Redesigning a minibinder against a fungal enzyme

An isoleucine on a helix, with an arginine about one turn away, marks the binding site on this target, a putative gamma-glutamylcyclotransferase from Eurotiales. The binder is a helical protein of 71 residues. Every structure and change in binding described here is a computed prediction, not a measurement.

Target sequence: MGDNAFFFYGTLMVPAILHRIVHGSSTPEPWQKALLTTRPALLPGYRRYRVQNADYPAILPYTPPSDSSVLGVVVTGLTEGDVLRLDIFEGTMYEKRAVKVKVPKRSDKDNEDDTSLQKGLDQTAHLTGKQQEDDEMEEVDATTYVWTDPEEDLDMGSEWDFESFKRDKLQWWITAPESEL

Starting binder: SNRFYRELFRPVLRAYDEAVRKGSPDARIYAKFAQLIMEMAKEAKGNPALRESYRRYLLKMAREYGVIEEQ

A model of the two together, with the target as the first chain:
């Protein structure tokens, strides 16, 4: 019973960061990498925002739900211990919520390769809002982390940019002491 | 946040990992304790005095569980 499906939309989309949190190393052993399966995914009905004075984003439900979705990843294979580590990492600013996400039916088997994952994210983004979305995607139950702190702490006029995060902030997130995260 | 991680979460996670490795039923006890720490941290959010009181209480429990050493 170690298979918990989680949708990640922020810093944990980067495999090195995810492994650092759940396995203790940004470069885990091959058997640790093999425990997790990552697929690109869309979460309908939410919008992603920047958090004021932070590198990480937050999501909140969006009204009307048909007008917004969030691009991210769904990860399976997480154990209870992994989920404990994720809960501790996310802290008190977020709460877990059950959601339904859309996953491409023909996604590559993309477990650990950053290049393959980025290709899948780009392909998934191209499907968003298109006629083909329903034909090419399947619905998957997952858990995600939704913001619970004051909305004033979010930059509601800005969306969080994953590519900018990877370019500008990733090195610190890989090398900083774990207690700083 | 940092103190809760260093003083409480880290030792509890180490105890949890060891219990899982040994197949000990104590793993469930440590998981529940970690969940209690998280719940108390959330309850004390925005209240420094309450957070410090809860930290001291949780440290006492951690010593009673043998997760950290007596001092």
């Amino acid at each position: 019973m170690g298979d918990n499906a989680f949708f990640f939309y922020g810093t944990l989309m980067v495999p090195a960061i995810l492994h650092r949190i759940v396995h203790g190393s940004s470069t885990p052993e091959p058997w640790q990498k093999a425990l997790l399966t990552t697929r690109p995914a869309l979460l309908p009905g939410y919008r992603r925002y920047r958090v004021q004075n932070a590198d990480y984003p937050a999501i909140l439900p969006y009204t009307p739900p048909s007008d917004s979705s969030v691009l991210g990843v769904v990860v399976t294979g997480l154990t209870e211990g992994d989920v404990l580590r994720l809960d501790i990492f996310e802290g008190t600013m977020y709460e877990k919520r059950a959601v339904k996400v859309k996953v491409p039916k023909r996604s590559d088997k993309d477990n650990e390769d950053d290049t393959s994952l980025q290709k899948g994210l780009d392909q998934t983004a191209h499907l968003t809002g298109k006629q083909q979305e329903d034909d090419e995607m399947e619905e998957v139950d997952a858990t995600t982390y939704v913001w619970t702190d004051p909305e004033e702490d979010l930059d509601m006029g800005s969306e969080w940019d994953f590519e900018s995060f990877k370019r500008d902030k990733l090195q610190w997130w890989i090398t900083a002491p774990e207690s700083e995260l | 946040s940092n103190r809760f991680y260093r003083e409480l979460f880290r030792p509890v996670l180490r105890a949890y990992d060891e219990a899982v490795r040994k197949g000990s039923p104590d793993a469930r006890i440590y998981a529940k304790f970690a969940q209690l720490i998280m719940e108390m941290a959330k309850e004390a959010k925005g209240n420094p005095a309450l957070r410090e009181s809860y930290r001291r209480y949780l440290l006492k429990m951690a010593r009673e569980y043998g997760v950290i050493e007596e001092q």

The binder's Tyr5, Phe9, Leu13 and Met38 gather around that isoleucine, target Ile88, while its Asp17 and Lys45 form salt bridges with target Arg85 and Asp149. Each round makes swaps in the incumbent, the best binder so far, and is judged against it.

1. For the Asp17Phe and Lys42Gln variant, the predicted interface is far worse. Asp17, on the binder's first helix, pairs with target Arg85, and Lys42, on the second, rests against target Thr92. Both swaps remove a charge, but the variant cannot be placed reliably, so neither can be singled out.

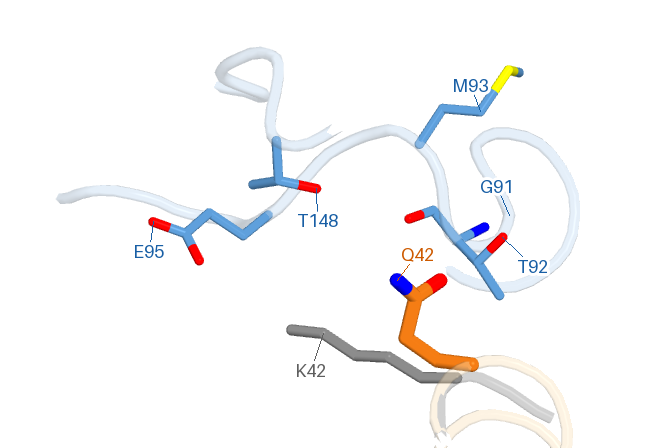
Lys42Gln, overlaid on the earlier pose near target Gly91, Thr92 and Met93, with the old side chain gray, the new one orange and target residues blue. Here and below, any dashes link polar atoms that lie close in one sampled model; the discussion ignores those that don't recur across predictions.

2. Together, Phe9Tyr, Tyr16Trp, Asp17Pro and Lys45Arg severely compromise predicted affinity. The first two enlarge rings that lie against target Ile88 and Gly81, and the last alters the loop residue paired with Asp149. Proline removes the Arg85 partner and may distort the helix. No dependable pose emerges.

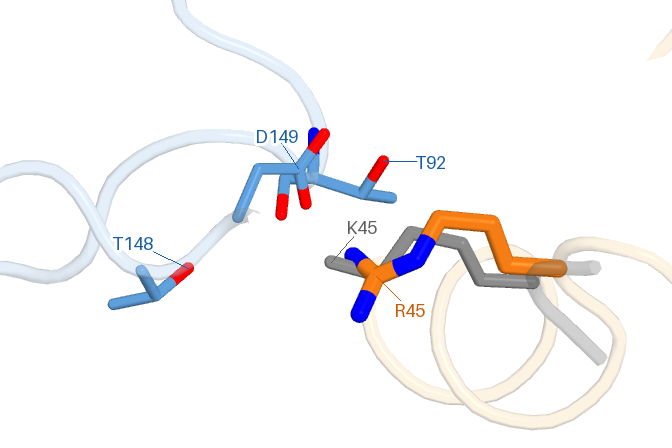
Lys45Arg, overlaid on the earlier pose near target Thr92, Thr148 and Asp149.

3. With Gln35Asn, Met38Ile, Ala41Val and Lys45Arg, computed affinity declines steeply. Met38 lies against target Asp87 and Ile88, while Gln35 and Ala41 only graze Leu84 and Thr92. Isoleucine and valine branch close to the backbone and may crowd the second helix, though the new contacts are uncertain.

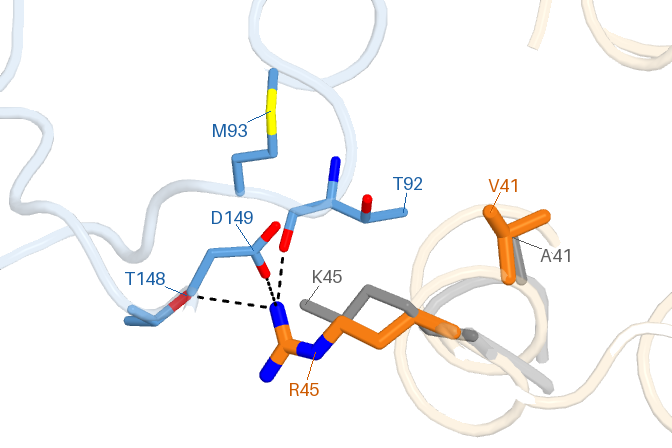
Lys45Arg and Ala41Val near target Thr92, Met93, Thr148 and Asp149.

4. Ala41Pro has far lower predicted affinity than the incumbent. Alanine hardly meets target Thr92, yet this swap alone leaves the pose unresolved. Proline lacks the backbone hydrogen that a helix needs, so the damage is probably structural.

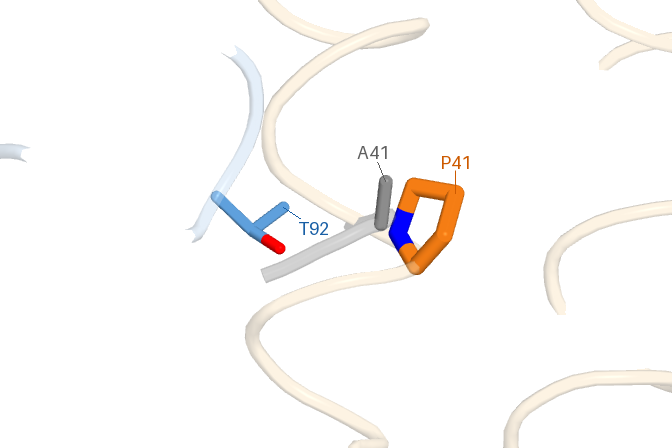
Ala41Pro, overlaid on the earlier pose beside target Thr92.

5. With Tyr5Asn, Arg10His, Tyr16Ser and Met38Lys, the modelled interaction is badly undermined. Tyr5 touches target Ile88 and hydrogen-bonds to Glu178, Arg10 brushes Ser179, and Tyr16 covers Gly81. Removing both rings and putting a charge beside Ile88 plausibly costs hydrophobic contact, but no trustworthy pose confirms this.

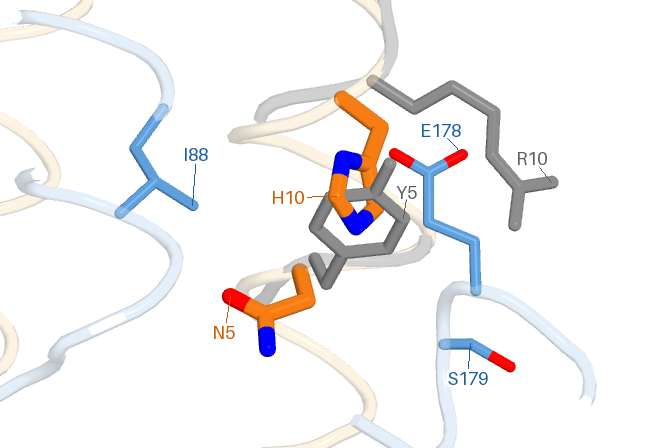
Tyr5Asn and Arg10His, overlaid on the earlier pose near target Ile88, Glu178 and Ser179.

6. For Asp17Phe with Ala41Leu, the predicted interface is much worse. Phenylalanine cannot form the salt bridge to target Arg85, and leucine adds bulk beside Thr92. With the binder's placement in doubt, either could be responsible.

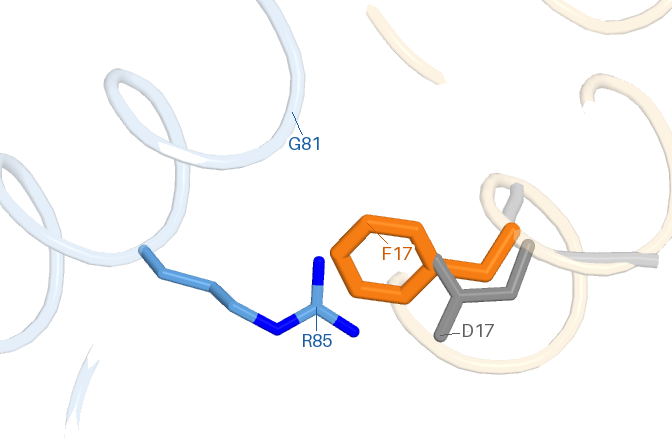
Asp17Phe, overlaid on the earlier pose near target Gly81 and Arg85.

7. Asp17Tyr is predicted to compromise affinity heavily. Exchanging the short acid for a neutral ring is enough by itself to leave no convincing pose. The likely inference is that target Arg85 needs a compact, negatively charged partner.

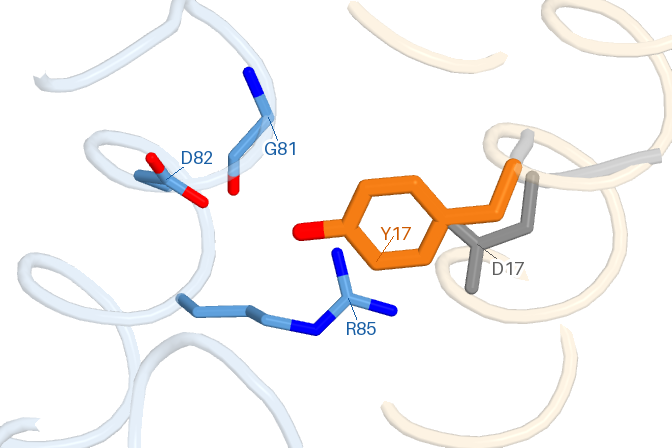
Asp17Tyr, overlaid on the earlier pose near target Gly81, Asp82 and Arg85.

8. With Asp17Glu, Ala31Leu, Gln35Trp and Lys45Met, expected affinity falls sharply. Positions 31 and 35 grow at the edge of target Leu84, and methionine cannot pair with Asp149. Glutamate keeps the charge facing Arg85 but lengthens its reach. The pose is too uncertain to separate these effects.

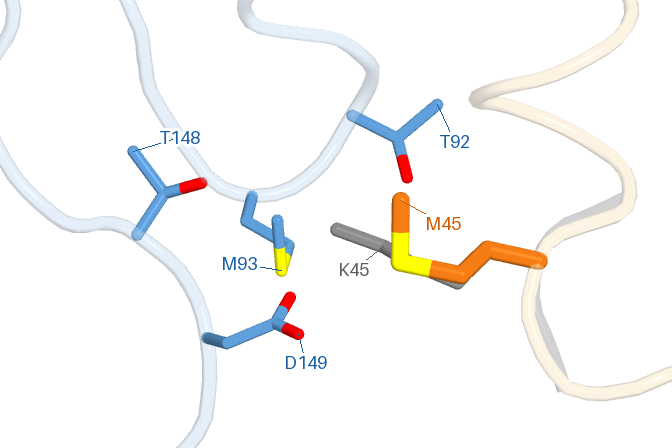
Lys45Met, overlaid on the earlier pose near target Thr92, Thr148 and Asp149.

9. The Phe9Leu, Asp17Glu, Ala41Arg and Lys42Arg variant has much lower predicted affinity. It removes a ring from target Ile88, lengthens the acid facing Arg85 and puts two arginines beside Thr92. No reliable pose shows which matters, and the starting binder remains the incumbent.

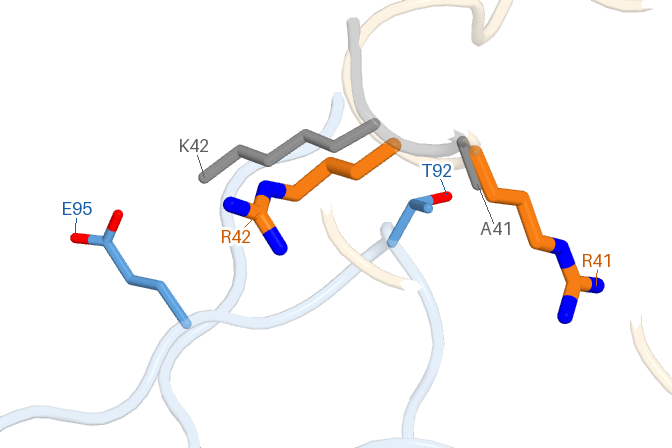
Lys42Arg and Ala41Arg, overlaid on the earlier pose near target Thr92 and Glu95.

10. With Arg10Pro and Met38Leu, the modelled interaction is reinforced. Leu38 keeps target Asp87 and trades Ile88 for Gly91. Pro10, in the first helix, gives up arginine's light touch on Ser179, and binder Tyr5 loses Ile88 and Glu178. Leucine favors helices and may fit more neatly, but the contacts do not explain the gain. Both swaps are carried forward.

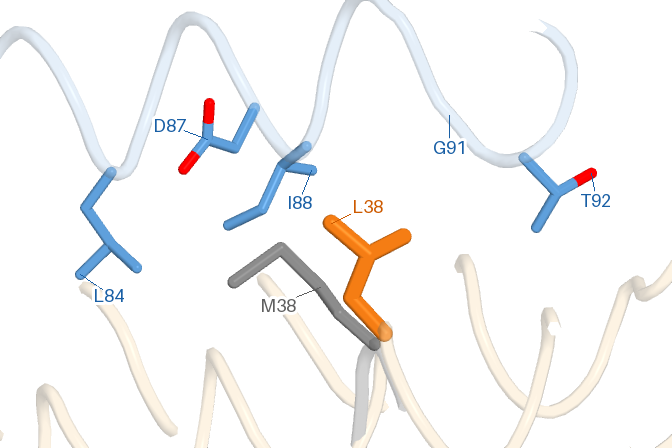
Met38Leu among target Leu84, Asp87, Ile88, Gly91 and Thr92.

11. For the Ser1Arg, Tyr30Phe, Gln35Glu and Lys42Arg variant, the predicted interface is better. Arg1 reaches target Tyr56 and Met93, where serine had no lasting contact. Arg42 still rests on Thr92 and adds hydrogen bonds to the backbone of Gly91, Thr92 and Tyr94, a job that suits its broad guanidinium group. Phe30 and Glu35 make no persistent contact, and Leu38 loses Gly91. The arginines are the likeliest contributors, though neither is isolated. This becomes the incumbent.

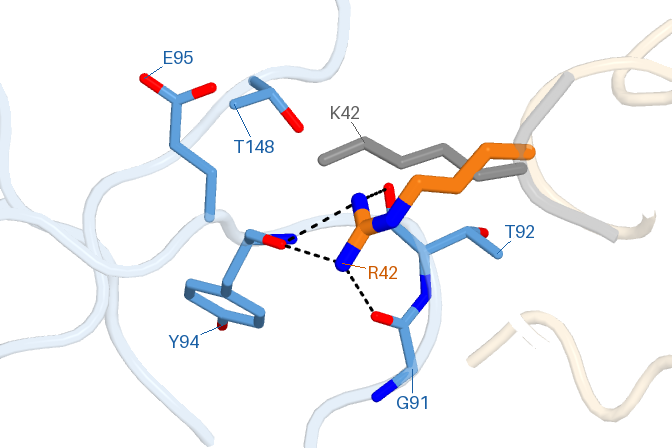
Lys42Arg near target Gly91, Thr92 and Tyr94.

12. Arg28Glu boosts predicted affinity. Neither side chain at this second-helix position stays in touch with the target, so direct contacts offer no explanation. The charge reversal may act through the binder's own helix. The swap is kept.

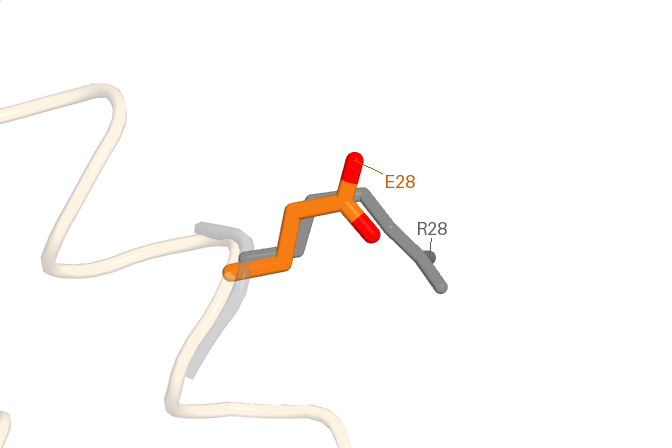
Arg28Glu, with no target residue close enough to be drawn.

13. With Glu35Met and Arg42Ala, computed affinity declines greatly. Ala42 still touches target Thr92 but cannot supply arginine's hydrogen bonds to Gly91 and Tyr94. The binder shifts, and its Arg3 loses a backbone hydrogen bond to Leu181. Met35 settles against Leu84 and Asp87, and Tyr16 gains Leu84, but this packing apparently fails to compensate.

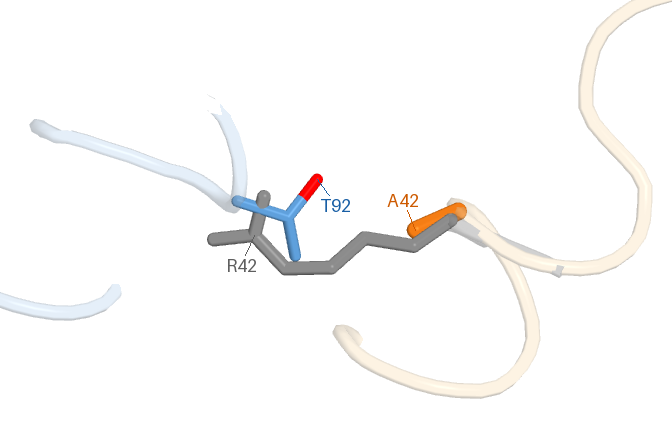
Arg42Ala beside target Thr92, with the old binder overlaid on the new pose.

14. The Arg3Met and Ala34Leu variant has lower predicted affinity than the incumbent. Arg3, in the binder's opening loop, hydrogen-bonds to the backbone of target Phe89 and Leu181, whereas methionine merely lies against Ile88. Leu34 keeps alanine's contact with Leu84, which gains binder Tyr16 but loses Leu13. Lost hydrogen bonds, crowding or both could be the cause.

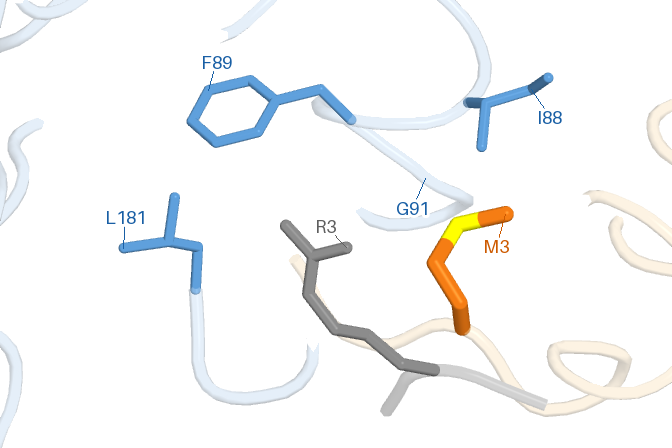
Arg3Met near target Ile88, Phe89, Gly91 and Leu181.

15. With Leu38Phe, the modelled interaction is severely undermined. The ring leaves target Asp87 for Gly91 and Thr92. Binder Arg42 loses its hydrogen bond to Gly91 and its packing against Thr92, and Ala34 loses Leu84. Phenylalanine seems too bulky here, displacing useful neighbors.

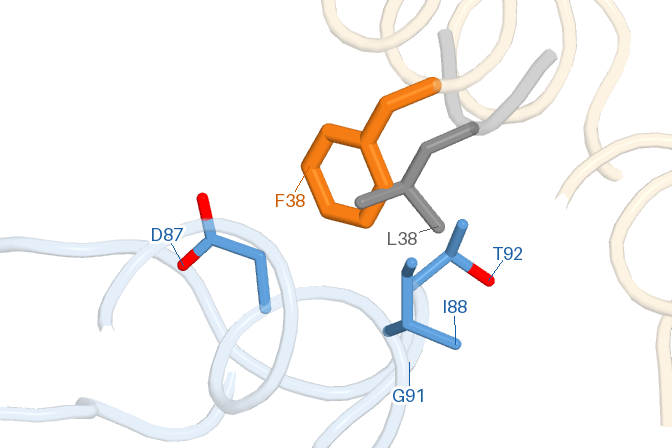
Leu38Phe among target Asp87, Ile88, Gly91 and Thr92.

The best design overall comes from round 12 and carries Ser1Arg, Arg10Pro, Arg28Glu, Tyr30Phe, Gln35Glu, Met38Leu and Lys42Arg. It is predicted to bind far better than the starting binder, with a confidently modelled interface.

Final binder: RNRFYRELFPPVLRAYDEAVRKGSPDAEIFAKFAELILEMAREAKGNPALRESYRRYLLKMAREYGVIEEQ

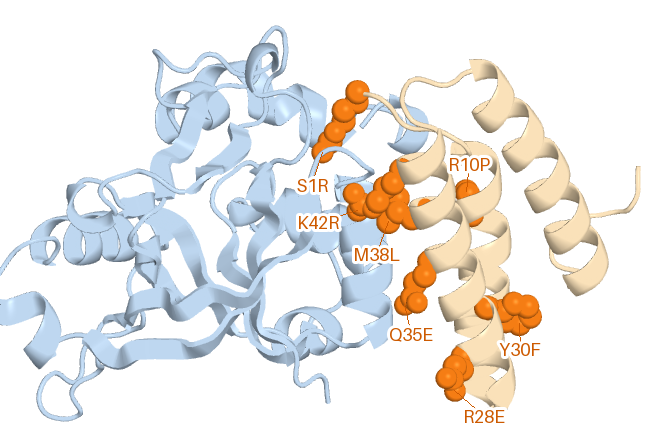
The final complex, with the target pale blue, the binder pale orange and side chains that differ from the start as orange spheres.

Along the target's helix, the predictions favor hydrophobic side chains of fitting size: binder Phe9 and Leu13 against Ile88, Tyr16 over Gly81, Ala34 against Leu84 and Leu38 beside Asp87. They also favor keeping Asp17 opposite Arg85 and Lys45 opposite Asp149, although Lys45 is never changed alone.

Around this core, the favored design uses arginines. Binder Arg42 hydrogen-bonds to the backbone of target Gly91 and Tyr94, Arg3 to that of Phe89 and Leu181, and Arg6 to that of Ile88, while Arg1 forms a salt bridge with Glu90. Away from the interface, glutamate is preferred to arginine at position 28.

The clearest things to avoid are tyrosine at 17, proline at 41 and phenylalanine at 38. Combinations that trade an arginine's hydrogen bonds for hydrophobic contact are also predicted to weaken binding.